A tyrosine in a loop, next to strands that carry phenylalanine, leucine and several charged side chains, marks this site on LptC, the periplasmic protein of the LPS export ABC transporter, here from Bacteroidota. The binder is a 78-residue miniprotein with three helices. All structures and effects on binding described here are computed, and none has been measured in a laboratory.

Target sequence: MKIKIILTMLSFAVLIACNTKDNRSFVPGIYINNTSGNYSIADDTLNIQASVGNRFTIERKTGFNLIRNGKKEKREHETESWNAILDEKIGVLTETKRGKSLIFYPDSNMLMIGKRVYKKLN

Starting binder sequence: NEEIEELLEEIQFMIDEAEDLLEEAKSSSSADSKKKAKRLKFILELLKSMRKELRKNPSEEVVEAAEEVLDDAELFVQ

Backbone model:
């Protein structure tokens, strides 16, 4: 096993974050996640809009079916509104109520919350 | 073993978050809050069941099931 190659790759990965340029202009937009799991089927939409300074608003609309005992239950809908603050340098939007981080990947046209990938529309 | 302890910590964190959200939902009498509370109770049941299974029998199959429960639950605890 070539430990020198592994250490070099790890060091290079750390430096990639410093080269992200214009995160602020990418952030506004509509982002969609569609997932099917053993316990739910969900369509989750984030509408992100700029406010004053580095502040943003996020309207979350989730349509989902719970799966209980192998049976898909009735479709439900939920809307939430979040306020968030952008760190432009690292491309992270931090939601102010619960501290959730939205991490933006402009080169891949997406954002992530935890392990969930949201693809940007248009 | 280290993987199991990390997974149990993740489950516990999500249980705590879901319980906070459940208490918030119970503080309102609206129909939407009642639906949310019922949904959070279901999510909590799944999380607590997986915590129990992981503590008793941390097989590869149980670990995978716990990770799937965490992935589904995250949607509702965000």
């Amino acid at each position: 096993m070539k430990i020198k190659i592994i250490l070099t790759m790890l060091s290079f990965a750390v430096l990639i974050a410093c080269n992200t340029k214009d995160n602020r202009s990418f952030v506004p937009g509509i982002y969609i996640n569609n997932t099917s799991g053993n316990y739910s089927i969900a369509d989750d939409t984030l509408n992100i809009q700029a406010s004053v300074g580095n502040r943003f608003t996020i309207e979350r609309k989730t349509g989902f079916n719970l799966i209980r005992n192998g049976k898909k239950e009735k479709r439900e809908h939920e809307t939430e509104s979040w306020n968030a603050i952008l760190d432009e340098k690292i491309g992270v939007l931090t939601e102010t109520k619960r501290g959730k981080s939205l991490i933006f990947y402009p080169d891949s046209n997406m954002l992530m919350i935890g392990k969930r990938v949201y693809k940007k529309l248009n | 073993n280290e993987e199991i302890e990390e997974l149990l910590e993740e489950i516990q964190f999500m249980i705590d978050e879901a319980e906070d959200l459940l208490e918030e939902a119970k503080s309102s009498s609206s129909a939407d809050s009642k639906k949310k509370a019922k949904r959070l109770k279901f999510i909590l049941e799944l999380l607590k069941s997986m915590r129990k299974e992981l503590r008793k029998n941390p097989s590869e199959e149980v670990v995978e099931a716990a990770e799937e429960v965490l992935d589904d639950a995250e949607l509702f605890v965000q």

Initially, binder helix 1 lies against the target's K97 and R98, helix 2 reaches F64, L66 and R68, and helix 3 runs from the loop tyrosine, Y39, toward R116. Every substitution is made in the binder and judged against the working design, the best sequence so far.

Round 1 tests F42M/E74F/L75R. Beforehand, F42 rests on the target's R68, E74 on R116, and L75 on A42, D44, T62 and R116. Computed binding goes down. M42 touches target L66 and R68, and F74 shifts to I113 and G114. R75 gains a salt bridge to D44 and hydrogen bonds to N33 and T35, but sits near the like charge of R116. That repulsion may offset the gains, although the effects of the three substitutions cannot be separated.

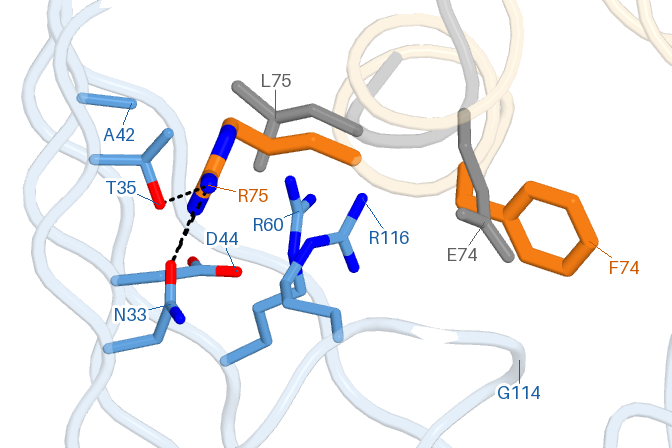
L75R and E74F near target T35, D44, G114 and R116, with old side chains in gray, new ones in orange and target residues in blue. In every panel, a dashed line is a polar contact in that particular model; the text follows the consensus of the predictions, so the two can differ.

Round 2 combines K35R/D72G/E74H. K35 has no lasting contact, D72 hydrogen-bonds to the target's N38–S40 segment, and E74 lies against R116. The modelled interface deteriorates sharply, and the binder cannot be placed with confidence. Glycine is a plausible cause, since it leaves no side chain against the target loop and tends to destabilize helices, but it is not tested alone.

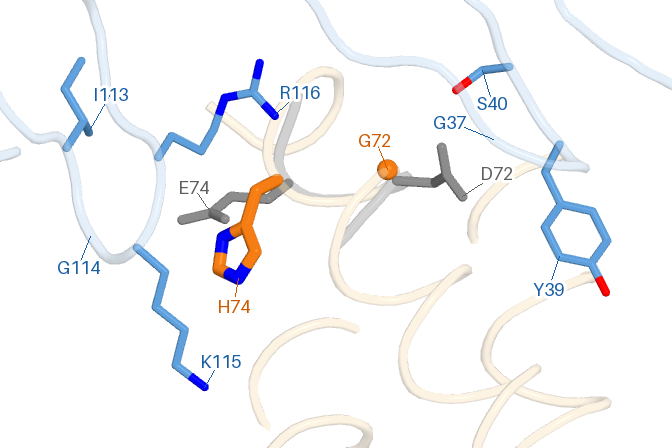
D72G and E74H beside target G37, Y39, S40 and R116.

Round 3 makes the single substitution F42A, removing the ring that lies on target R68. Computed binding goes down by a large margin. The alanine only grazes L66, and the binder loses the salt bridges from E24 to target K97 and from K36 to target E78 and E80. Such distant losses suggest that a bulky side chain at position 42 helps seat the whole binder.

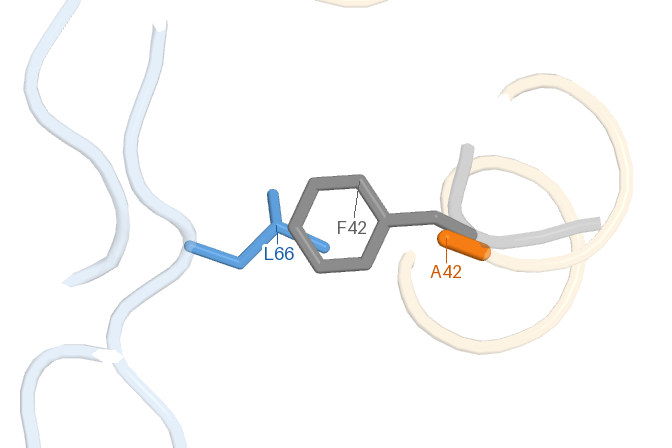
F42A beside target L66, with the earlier binder superimposed on the variant's pose.

Round 4 introduces E17D/L75M/Q78V. E17 pairs with target R98, L75 occupies the patch around A42, and the terminal Q78 hydrogen-bonds to Y118. The modelled interface holds about level. D17 pairs with K100 instead, M75 keeps most of the leucine's contacts, and V78 lies against R60 and W82. These look like roughly even exchanges, and the working design is still the starting sequence.

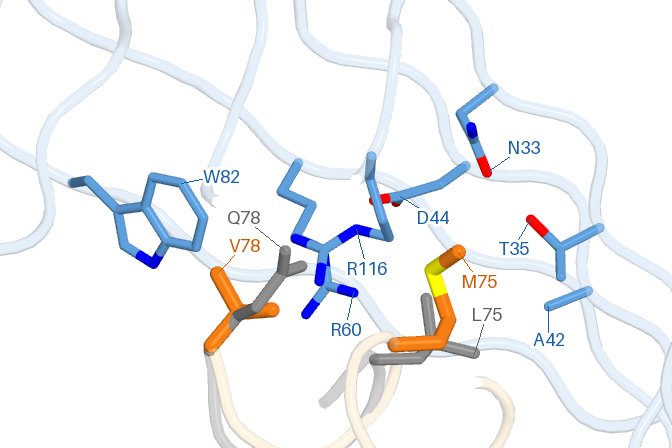
L75M and Q78V among target A42, D44, R60, W82 and R116.

In round 5, L75V shortens the side chain that touches target A42, D44, T62 and R116. Computed binding goes up, and L75V enters the working design. Valine gives up T62 but retains the other partners and the backbone hydrogen bond to R60, while binder D72 shifts its hydrogen bonding at S40 toward the backbone. The contacts do not clearly explain the gain, though a compact nonpolar group may let helix 3 settle more comfortably on the strands.

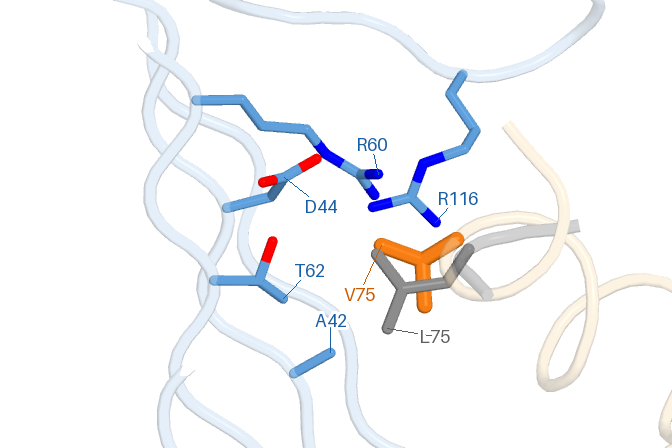
L75V against target A42, D44, R60, T62 and R116.

Round 6 alters every helix with E24Q/L46N/F76Y. E24 forms salt bridges with target K97 and R98, L46 leans on Y39, and F76 covers S40, F64 and L66. The result is a steep deterioration of the modelled interface, with no reliable placement of the binder. The set removes a charge and puts polar groups at two hydrophobic contacts, and any of these changes could be responsible.

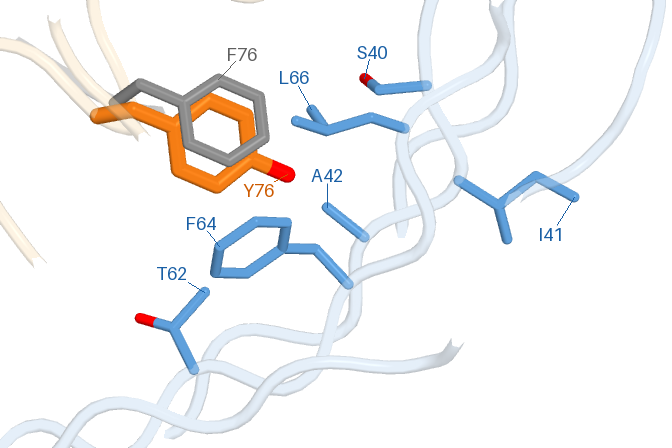
F76Y near target S40, T62, F64 and L66.

Round 7 examines L46I, at the leucine that leans on target Y39. Computed binding is essentially unchanged. Isoleucine meets the same ring, so a nonpolar side chain of this size seems sufficient, whichever way it branches. The working design keeps leucine.

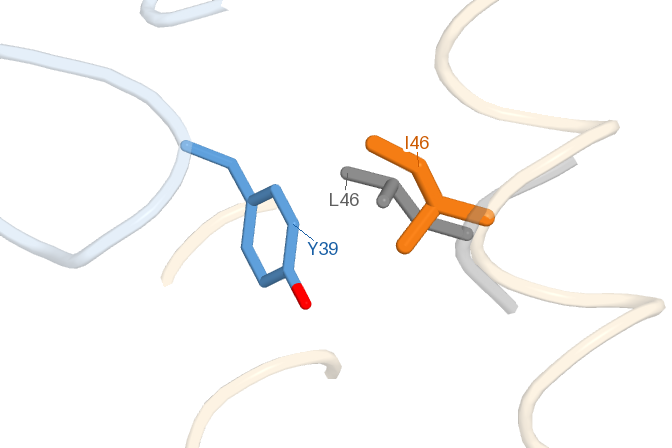
L46I beside target Y39.

Round 8 brings D72F. The aspartate lies against target G37 and Y39 and hydrogen-bonds along the N38–S40 segment. The modelled interface improves, and the substitution is carried forward. F72 packs against Y39, S40 and L66, while binder E74 and Q78 gain backbone hydrogen bonds with R116. The ring probably pays off by covering nonpolar surface between the loop and the strand, without the cost of stripping water from a carboxylate. The aspartate's hydrogen bonds are thus dispensable, which suggests that their loss alone does not explain round 2.

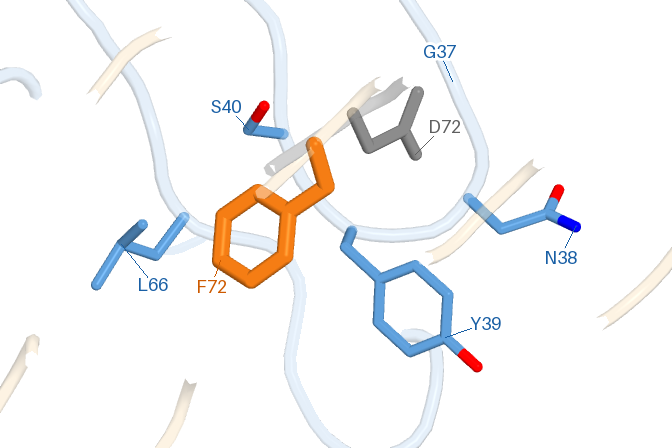
D72F among target G37, N38, Y39, S40 and L66.

Round 9 tries R51Q, at a helix 2 residue with no persistent target contact. Computed binding stays about where it was. The glutamine also remains clear of the target, consistent with a position outside the interface, and is not retained.

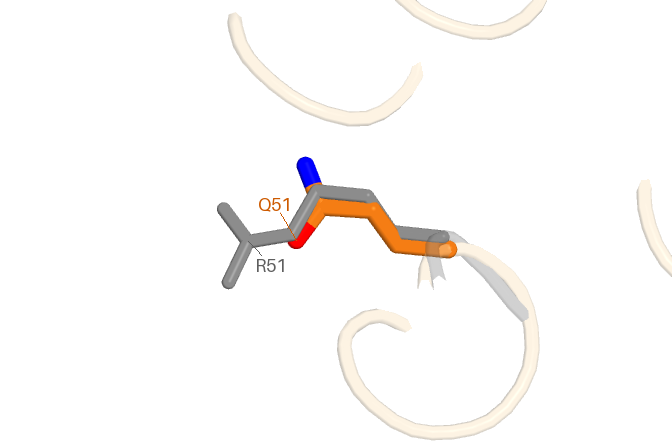
R51Q, with no target residue close enough to be drawn.

In round 10, E17W replaces a glutamate that forms a salt bridge with target R98. Here the modelled interface deteriorates. Tryptophan lies against R98 but cannot balance its charge, and binder E74 and Q78 lose their backbone hydrogen bonds with R116. Since aspartate was tolerated as part of round 4, this basic edge of the site appears better suited to a small acidic group than to a large ring.

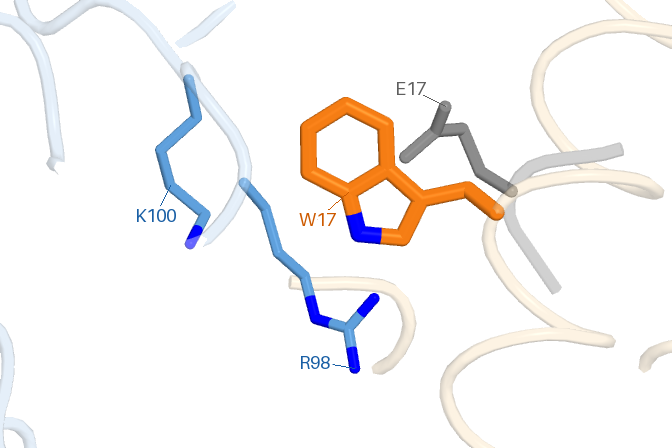
E17W near target R98 and K100.

Round 11 tests V69Y, enlarging a valine that touches target Y39. A large drop in computed binding follows. The new tyrosine still contacts Y39, but binder L46 and F72 both lose their hold on it, and binder R39 leaves target L66. The added bulk apparently displaces neighbors that already fit around the target's ring.

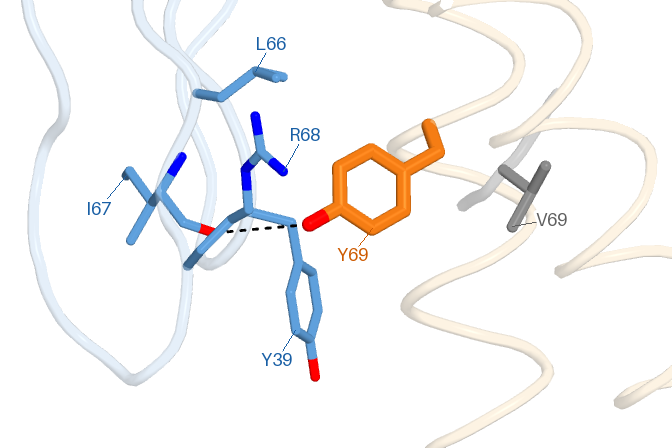
V69Y near target Y39, L66, I67 and R68.

Round 12 makes V77E, near the end of helix 3, where the valine has no regular contact with the target. The modelled interface deteriorates severely, and no dependable pose emerges. Target contacts do not account for this. One possibility is that V77 helps hold the binder's helices together, a role a charged side chain would fill poorly.

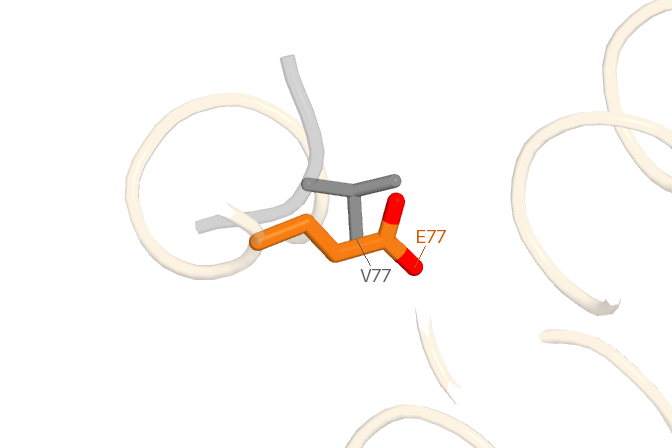
V77E, with no target residue within drawing range.

Round 13 applies D20T/E68R/F76L. D20 pairs with target R98, E68 hydrogen-bonds to the backbone of N38, and F76 rests on F64 and L66. Computed binding goes down steeply, and the binder's position becomes uncertain. The lost salt bridge, the charge reversal and the smaller hydrophobic group could each contribute. As in round 6, the set replaces F76 and removes an acid from helix 1, which casts suspicion on both without isolating either.

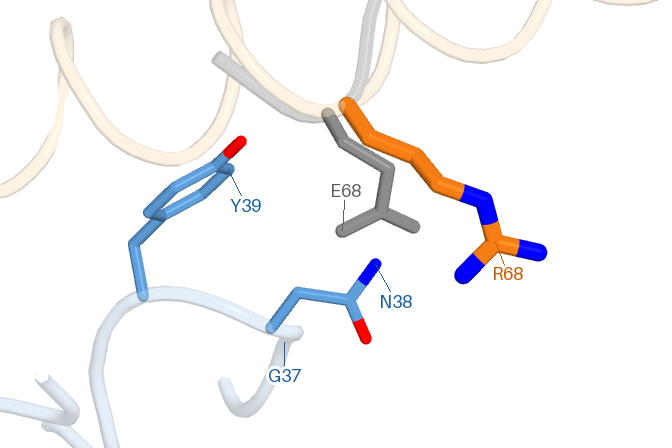
E68R near target G37, N38 and Y39, with the variant superimposed on the earlier design's pose.

Round 14 changes helix 2 through K38E/F42W/K56A. Neither lysine contacts the target steadily, while F42 lies on R68. The modelled interface improves, and all three substitutions join the working design. E38 forms a salt bridge with target R68, W42 spans Y39, L66 and R68, and A56 stays out of contact. A broader ring at 42 fits the lesson of F42A, and an acid should suit the nearby arginine better than a lysine does, but the gain belongs to the set as a whole.

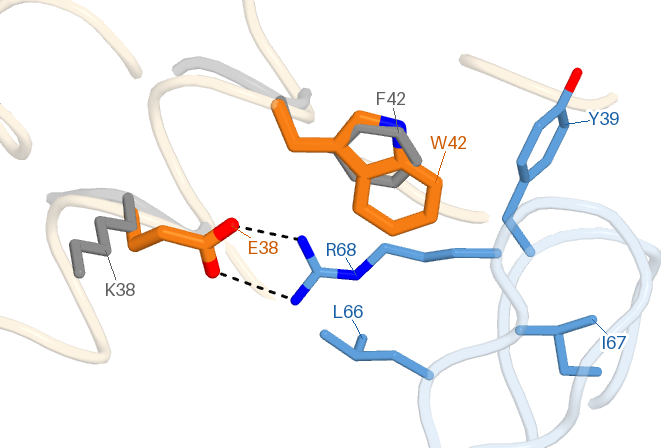
F42W and K38E beside target Y39, L66, I67 and R68.

Round 15 looks at F13E, where the helix 1 phenylalanine has no stable target contact. There is little change in computed binding, and the substitution is set aside. E13 finds no partner either, and binder E17 loses its salt bridge to R98. That pair may be expendable while binder D20 and E24 still engage the same arginine.

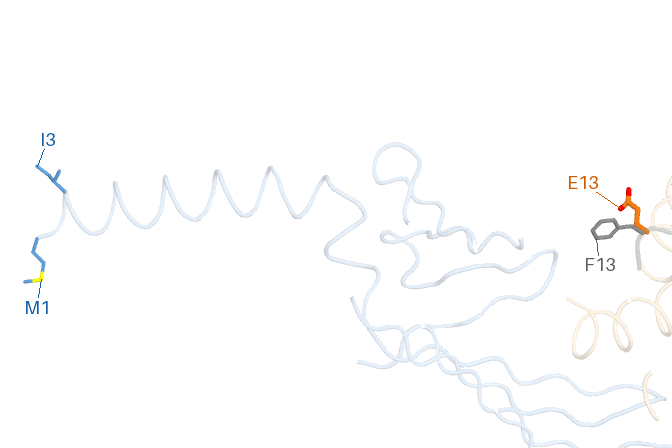
F13E near target M1 and I3.

In round 16, E10Q neutralizes a glutamate that pairs with target K115. The modelled interface is much the same. Glutamine makes no lasting contact, suggesting that this peripheral salt bridge contributes little, as is common for ion pairs exposed to water. E10 stays.

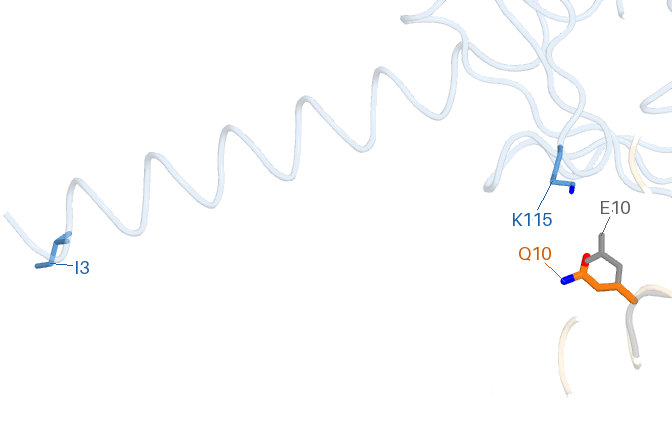
E10Q near target I3 and K115.

Round 17 tests E68D. The glutamate touches target N38 and Y39 and hydrogen-bonds to the N38 backbone. Computed binding hardly moves. The shorter aspartate loses the packing but still hydrogen-bonds to N38, so side-chain length seems to matter little here. The working design is unchanged.

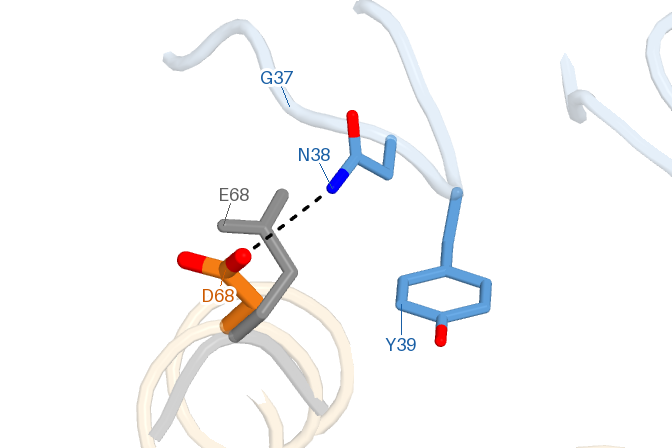
E68D beside target G37, N38 and Y39.

Round 18 combines E68K/E74A/V75I. E68 engages target N38 and Y39, E74 makes a backbone hydrogen bond with R116, and V75 touches T35 and bonds through its backbone to R60. The modelled interface remains comparable, and the set is not adopted. K68 only brushes the loop, A74 keeps the backbone bond, and I75 preserves the valine's contacts while adding A42. Binder D20 and E24 lose their salt bridges to R98. Compensation is possible, but the tolerance of lysine at 68 suggests that charge reversal alone does not explain round 13.

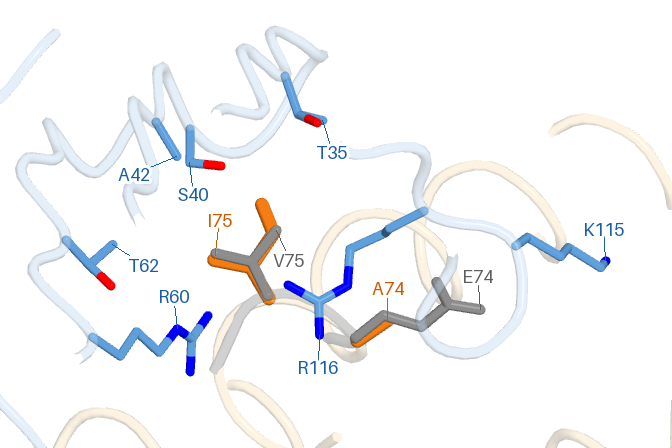
V75I and E74A near target T35, A42, R60 and R116.

The best design overall is the one from round 14, carrying K38E/F42W/K56A/D72F/L75V. Its computed binding is far above that of the starting sequence, and its interface is predicted with confidence.

Final binder sequence: NEEIEELLEEIQFMIDEAEDLLEEAKSSSSADSKKKAERLKWILELLKSMRKELRANPSEEVVEAAEEVLDFAEVFVQ

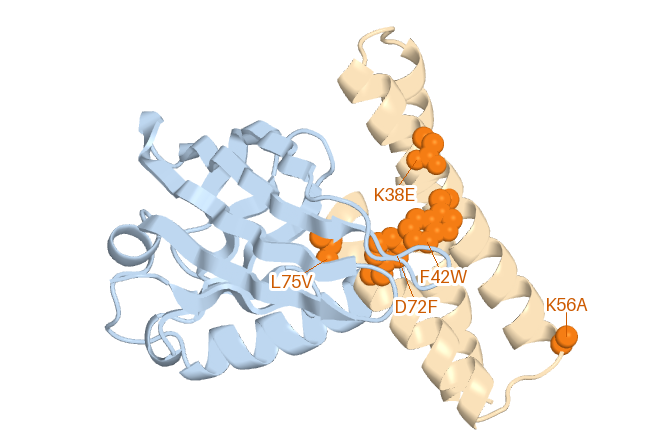
The whole final complex, with the target in pale blue, the binder in pale orange and side chains that differ from the start as orange spheres.

The predictions favor a binder that covers the target's Y39, F64 and L66 with closely fitted hydrophobic side chains. This means a large aromatic at binder position 42, phenylalanine at 72, leucine or isoleucine at 46 and a small valine at 69. Phenylalanine at 76 is worth keeping, although it was changed only in combinations. Position 75 favors a compact nonpolar residue, and valine at 77 appears important despite making no steady target contact.

Around this core, the favored design sets E38 against target R68, R39 against F64, L66 and E78, and the acids of helix 1 against K97 and R98. Several individual salt bridges seem expendable, and binder positions 10, 13, 51, 68 and 74 accept some variation. The predictions argue against alanine at 42, bulky rings at 17 or 69, and glutamate at 77. On the weaker evidence of combined substitutions, they also disfavor glycine at 72, arginine at 75 and polar groups at 46 or 76.